# Nanobody substitutions against a polymerase beta nucleotidyltransferase domain

The target is a polymerase beta nucleotidyltransferase domain-containing protein from Gammaproteobacteria, possibly just one domain of it. The site is a helical surface mixing aliphatic and charged side chains, together with neighbouring loops. The binder is a 124-residue nanobody. All structures and binding effects here are computed, not measured.

Target sequence: MNDPIINGLISLAQKDNDIAALWLYGSRAKGNFSAESDYDLAVLFNNRIADKLDSRLRPELLAIDWRSSFQNRKLELSILDVNQVMIPLAFNAINGKLLYSNDKGLRMCAEAIICSKAELDFKHNNL

Starting nanobody: DVQLVESGGGLVHPGGSLRLSCAASGRTSSIYSTGWFRQAPGKDREFVAAISWSGDDTYYADSVQGRFTISRDNDKNSVYLQMNSLKPEDTAVYYCAARDRRRSYSGGRIFAYWGRGTQVTVSS

Predicted starting complex, target first:
Amino acid sequence: MNDPIINGLISLAQKDNDIAALWLYGSRAKGNFSAESDYDLAVLFNNRIADKLDSRLRPELLAIDWRSSFQNRKLELSILDVNQVMIPLAFNAINGKLLYSNDKGLRMCAEAIICSKAELDFKHNNL
Amino acid sequence: DVQLVESGGGLVHPGGSLRLSCAASGRTSSIYSTGWFRQAPGKDREFVAAISWSGDDTYYADSVQGRFTISRDNDKNSVYLQMNSLKPEDTAVYYCAARDRRRSYSGGRIFAYWGRGTQVTVSS
Repeated sequence: MNDPIINGLISLAQKDNDIAALWLYGSRAKGNFSAESDYDLAVLFNNRIADKLDSRLRPELLAIDWRSSFQNRKLELSILDVNQVMIPLAFNAINGKLLYSNDKGLRMCAEAIICSKAELDFKHNNL
Repeated sequence: DVQLVESGGGLVHPGGSLRLSCAASGRTSSIYSTGWFRQAPGKDREFVAAISWSGDDTYYADSVQGRFTISRDNDKNSVYLQMNSLKPEDTAVYYCAARDRRRSYSGGRIFAYWGRGTQVTVSS
């Protein structure tokens, strides 16, 4: 990836002890994007947050801090937690581009669960 | 380690204003985003507002959007909450909390550091 923003995002993920994997999805992952397109990111955290308020805030607070790490005040990025969003969205995110992974076992387990649940959803909705 | 101390709470009439301060001391270079939470007696803790480590980006709860403003002065290691157009339902203990840049989260919470709280009472 030759995008300086993507390289910066990978560096930020590497420095965060709580992140097991990072994906890029949406238009930039598909190659259908402009210079002003959003960076749609998905994260797998390596630990569970039991408090529901904290769990909901976690990706949002990560996003404001990551956005602040770049000089471009017009940078649009969003972060979702693959374990919290609706299965169709989580499935779309993990089928994007894997940018960073430091725990292959945890990531493969999470992806398998998401894919399994997505398969059940597709069967229900497509029949 | 890091210590957070809130100040500026008090009693105010509806429609009034207060400014809360959160002063950080100790290993302040490890602080990441900082936020305000509140808790009224018998109710769950509620998120109020958060500000990024640089102060360039913010996130507000819907219930305070447009009335409260969070700000940051990193030279003073302080975060502020300007509360305008206060309502009786804003009555609570307000807590400052901060994330750590590198610490793995444990104990079911994302904020490593918490203040003791400051009481805000909005009453006729």

Numbering is sequential along each chain, not an antibody scheme. Substitutions are always in the binder. Each candidate is built on and compared with the reference, the best design so far.

## p.Ser52Arg + p.Thr58Trp

In CDR2, Ser52 lies against target Ile64 and Asp65 and hydrogen-bonds to target Ser68, while Thr58 only grazes target Ile64.

The candidate is a far poorer predicted binder and cannot be placed reliably. A long arginine may not fit where serine sits, though the tryptophan could also be responsible.

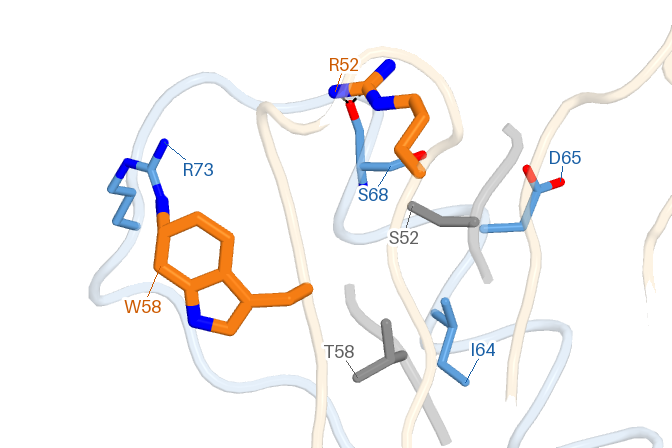
p.Ser52Arg + p.Thr58Trp near target Ile64, Asp65 and Ser68, with old side chains gray, new ones orange and target residues blue. Throughout, dashed lines are the polar contacts of just the one model drawn; the description keeps to bonds found in a majority of the models.

## p.Ser52Asn + p.Gly108Ile

Ser52 changes again, along with CDR3 Gly108, whose backbone hydrogen-bonds to that of target Asp51.

This pair is predicted to weaken binding greatly, with no dependable pose. Both positions may need small residues, but their effects cannot be separated.

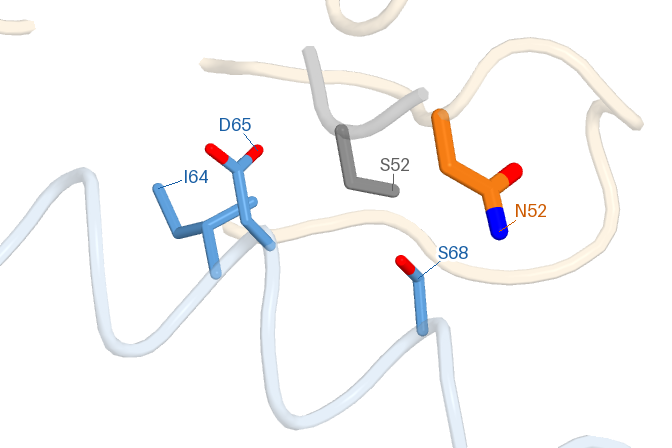
p.Ser52Asn beside target Ile64, Asp65 and Ser68.

## p.Tyr32Lys

CDR1 Tyr32 rests against target Asp65.

Predicted binding is essentially unchanged, and the reference stays. Lysine hardly reaches the aspartate, so the opposite charges form no salt bridge. Binder Ser33 and Trp53 lose hydrogen bonds to target Asp65, while binder Asp57 gains bonds to target Ser68, perhaps compensating.

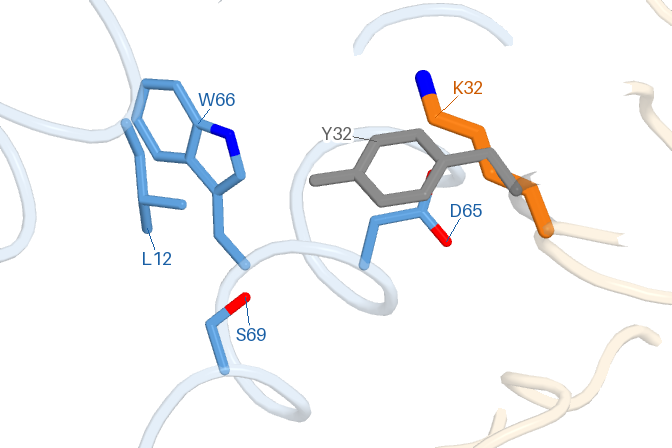
p.Tyr32Lys with target Asp65, Trp66 and Ser69.

## p.Asp56Glu + p.Ser104Glu

CDR2 Asp56 forms a salt bridge with target Arg73. CDR3 Ser104 brushes target Asn17 and Asp18.

The candidate is less likely to bind, by the model. Glu56 loses the bridge and only skims target Ser68, and Glu104 finds no lasting partner. An acid facing the target's acidic loop may be repelled, although either substitution could contribute.

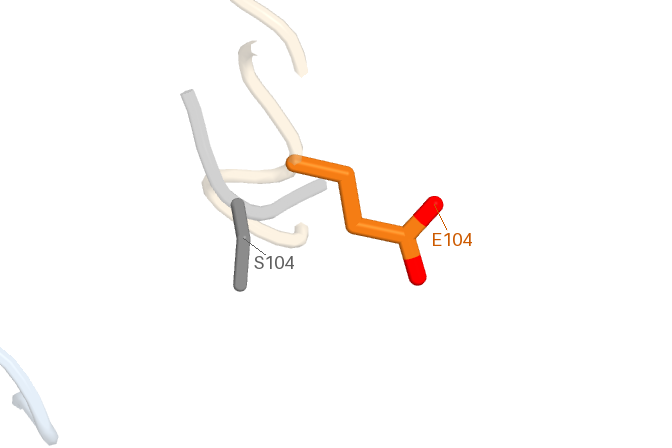
p.Ser104Glu, with the old binder laid onto the new pose and no target residue close enough to draw.

## p.Tyr32Phe + p.Asp56Trp

Tyr32, against target Asp65, loses its hydroxyl, and Asp56, paired with target Arg73, becomes aromatic.

Predicted binding holds about level, so neither is kept. Phe32 retains the contact, and Trp56 spreads over target Ser68, Gln71, Asn72 and Arg73. The salt bridge seems replaceable, perhaps because broader contact offsets it.

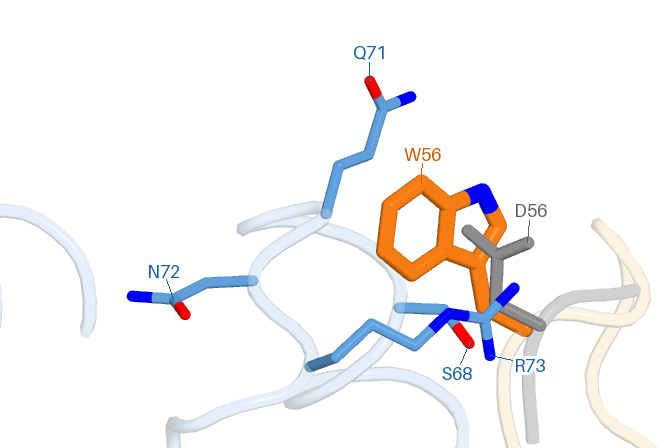
p.Asp56Trp with target Ser68, Gln71, Asn72 and Arg73.

## p.Ser104Asn + p.Tyr105Ile

In CDR3, Ser104 lightly contacts target Asn17 and Asp18, and the backbone of Tyr105 hydrogen-bonds to target Asn47.

Together they are predicted to improve binding, and this becomes the reference. Asn104 hydrogen-bonds to target Asp16 and Asp18, and Ile105 settles against target Ile49. A neutral amide can donate hydrogen bonds to carboxylates without repelling them, while isoleucine suits an aliphatic neighbour. These gains probably outweigh a few contacts lost elsewhere.

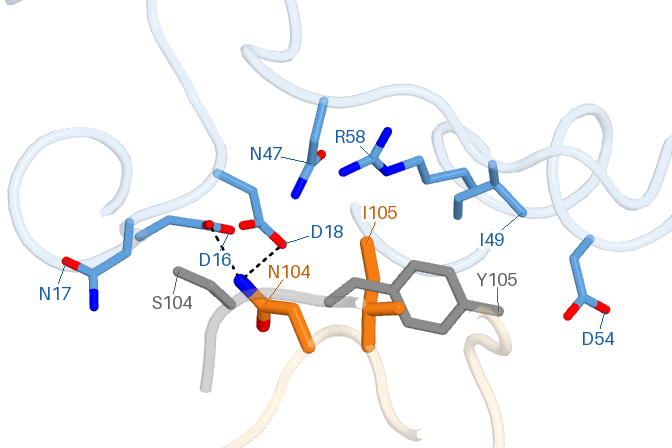
p.Ser104Asn + p.Tyr105Ile with target Asp16, Asp18, Asn47 and Ile49.

## p.Ser33Asp + p.Ser54Gly

CDR1 Ser33 hydrogen-bonds to target Asp65, and CDR2 Ser54 to target Ser68.

The pair is predicted to impair binding severely, leaving no trustworthy pose. Aspartate would put like charges together and glycine has no hydroxyl, so either could undermine the hold on the helix.

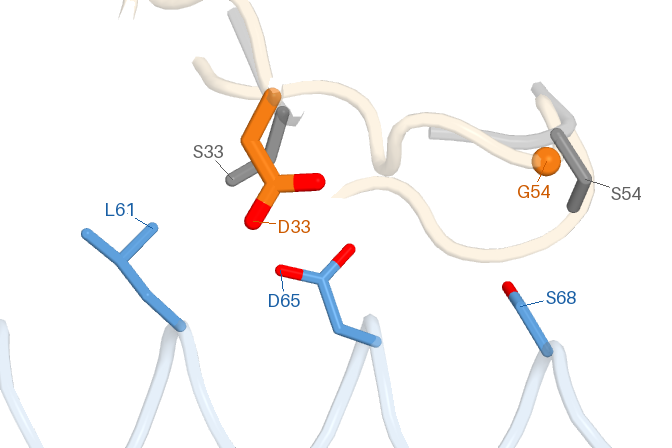
p.Ser33Asp + p.Ser54Gly laid onto the earlier design's pose, with target Leu61, Asp65 and Ser68.

## p.Gly108Phe

In the current reference, Gly108 makes only glancing contact with target Ile49 and Asp54.

The candidate is a much poorer predicted binder. The ring merely brushes target Ile49, Ala50, Asp51 and Asp54, and binder Asn104 loses its bond to target Asp18. CDR3 may need glycine's small size or backbone freedom, which would also fit the isoleucine candidate.

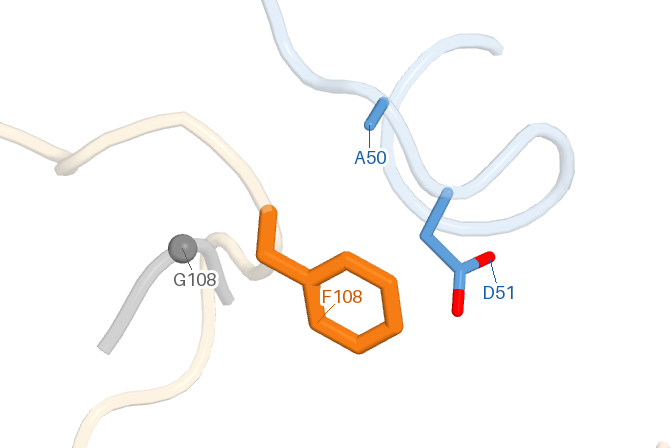
p.Gly108Phe beside target Ala50 and Asp51.

## p.Ile110Leu

CDR3 Ile110 sits among target Ile49, Asp54, Arg58 and Leu61, with a backbone hydrogen bond to Asp54.

The substitution is predicted to strengthen binding and joins the reference. Leucine keeps that bond and contacts target Asp54, Leu57, Arg58 and Leu61. Branching one carbon farther from the backbone probably helps it reach Leu57 and fit this hydrophobic patch.

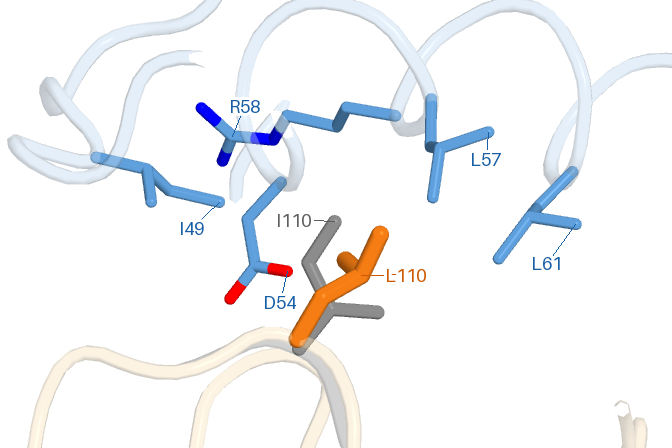
p.Ile110Leu among target Ile49, Asp54, Leu57, Arg58 and Leu61.

## p.Tyr32Ser

Tyr32, still against target Asp65, is shortened to serine.

Predicted binding scarcely moves, and tyrosine stays. Ser32 has no persistent target contact, suggesting that the ring contributes little.

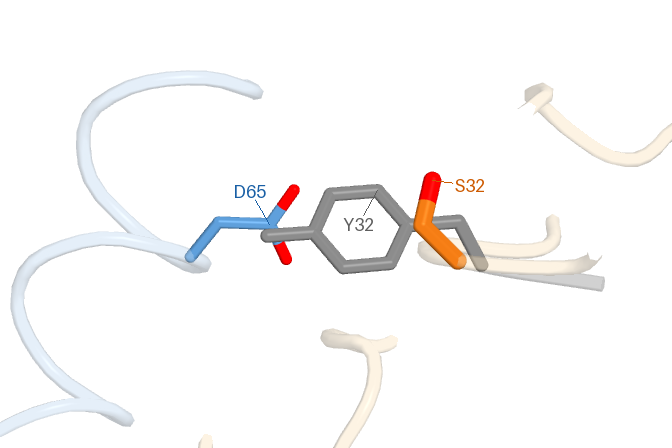
p.Tyr32Ser near target Asp65.

## p.Ile105Tyr + p.Leu110Ile

Both positions return to their starting residues. Ile105 touches target Ile49, and Leu110 lies against target Asp54, Leu57, Arg58 and Leu61.

By the model, the candidate is far less likely to bind. Tyr105 still meets target Ile49, but Ile110 misses target Leu57 and Arg58. Binder Asn104, though unchanged, loses its bonds to target Asp16 and Asp18, so its usefulness seems to depend on how the rest of CDR3 sits.

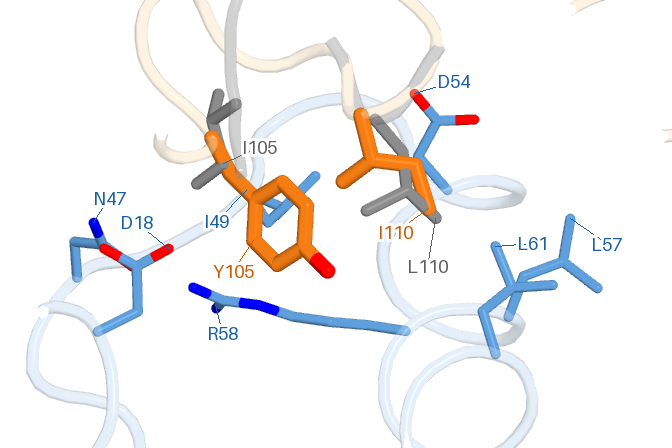
p.Ile105Tyr + p.Leu110Ile with target Asp18, Ile49, Leu57, Arg58 and Leu61.

## p.Leu110Pro

Besides covering the hydrophobic patch, Leu110 hydrogen-bonds through its backbone to target Asp54.

Proline is predicted to weaken binding sharply, and no reliable pose emerges. It lacks a backbone NH, restricts the loop and has less reach than leucine, all plausible causes.

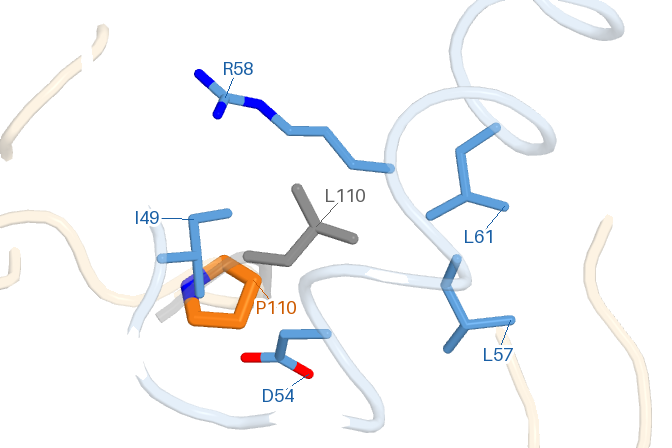
p.Leu110Pro laid onto the earlier design's pose, with target Asp54, Leu57, Arg58 and Leu61.

## p.Tyr32Phe + p.Arg109Ile

Tyr32 contacts target Asp65, while CDR3 Arg109 forms salt bridges with target Asp51 and Asp54.

This candidate is a poorer predicted binder. Phe32 keeps its contact, but Ile109 has no stable partner. Binder Leu110 also loses its backbone bond to target Asp54, and binder Asn104 its bond to target Asp18. Since position 32 has been tolerant, losing the arginine is the likelier cause.

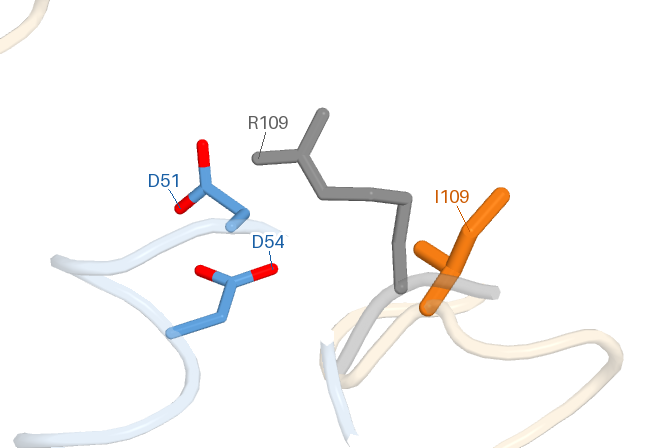
p.Arg109Ile near target Asp51 and Asp54.

## p.Trp53Ser + p.Asp57Ser

In CDR2, Trp53 lies against target Asp65 and Ser68 and hydrogen-bonds to Asp65. Asp57 contacts target Ile64 and forms a salt bridge with target Arg67.

The candidate is more likely to bind, by the model, and becomes the reference. Ser53 makes no sustained contact, while Ser57 stays against target Ile64 and hydrogen-bonds to target Arg67. The contacts do not explain the gain, since several disappear. A neutral residue may be easier to bury beside isoleucine, but neither substitution is tested alone.

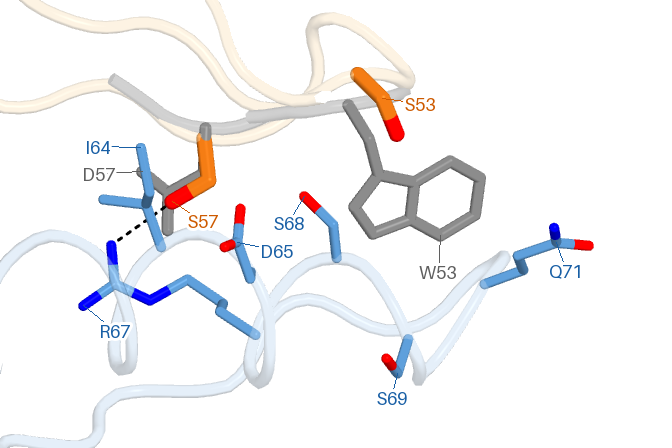
p.Trp53Ser + p.Asp57Ser with target Ile64, Asp65, Arg67 and Ser68.

## p.Leu110Arg

Leu110 now contacts target Ile49, Asp54, Leu57, Arg58 and Leu61.

Arginine is predicted to impair binding heavily. It only grazes target Asp54, and the pose shifts: binder Ile105 leaves target Ile49, and binder Arg109 gains a salt bridge with target Asp65. A charged group probably cannot occupy the hydrophobic patch, even with an aspartate nearby.

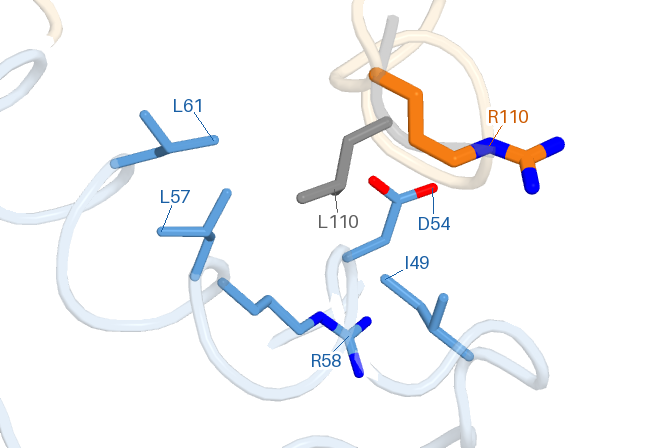
p.Leu110Arg with target Ile49, Asp54, Leu57, Arg58 and Leu61.

## The final design

The best design carries p.Trp53Ser + p.Asp57Ser + p.Ser104Asn + p.Tyr105Ile + p.Ile110Leu. It is a far better predicted binder than the start, with a confidently modelled interface.

Final nanobody: DVQLVESGGGLVHPGGSLRLSCAASGRTSSIYSTGWFRQAPGKDREFVAAISSSGDSTYYADSVQGRFTISRDNDKNSVYLQMNSLKPEDTAVYYCAARDRRRNISGGRLFAYWGRGTQVTVSS

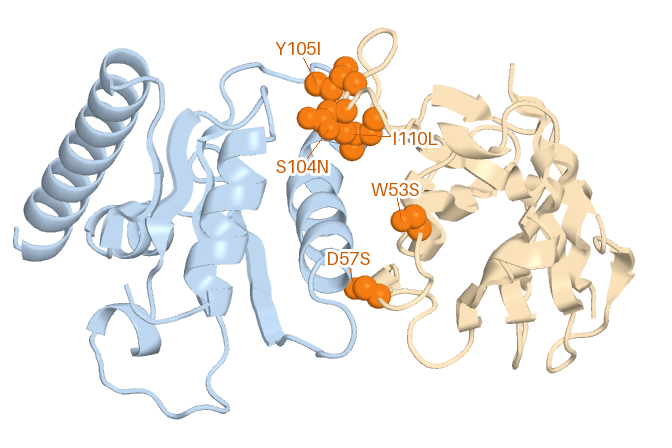
The final complex, with the target pale blue, the binder pale orange and side chains that differ from the start as orange spheres.

## What this target wants

The predictions favor hydrophobic cover for target Ile49, Leu53, Leu57 and Leu61. Binder position 110 is central, preferring leucine to isoleucine, with Ile105, Phe111 and framework Phe37 and Phe47 around it.

The target's aspartates are best met by donors and positive charges: binder Asn104 for Asp16 and Asp18, Arg109 for Asp51 and Asp54, and Ser33 and Arg99 for Asp65. In CDR2, the predictions favor small polar residues, with binder Ser52 and Ser54 facing target Ser68, and binder Ser57, introduced alongside Ser53, facing target Arg67. Binder position 32 is permissive.

Avoid proline or arginine at binder position 110 and bulk at 108. Larger residues at 52, acids at 33 or 104, and loss of Arg109 also look unfavorable, though that evidence comes only from paired substitutions.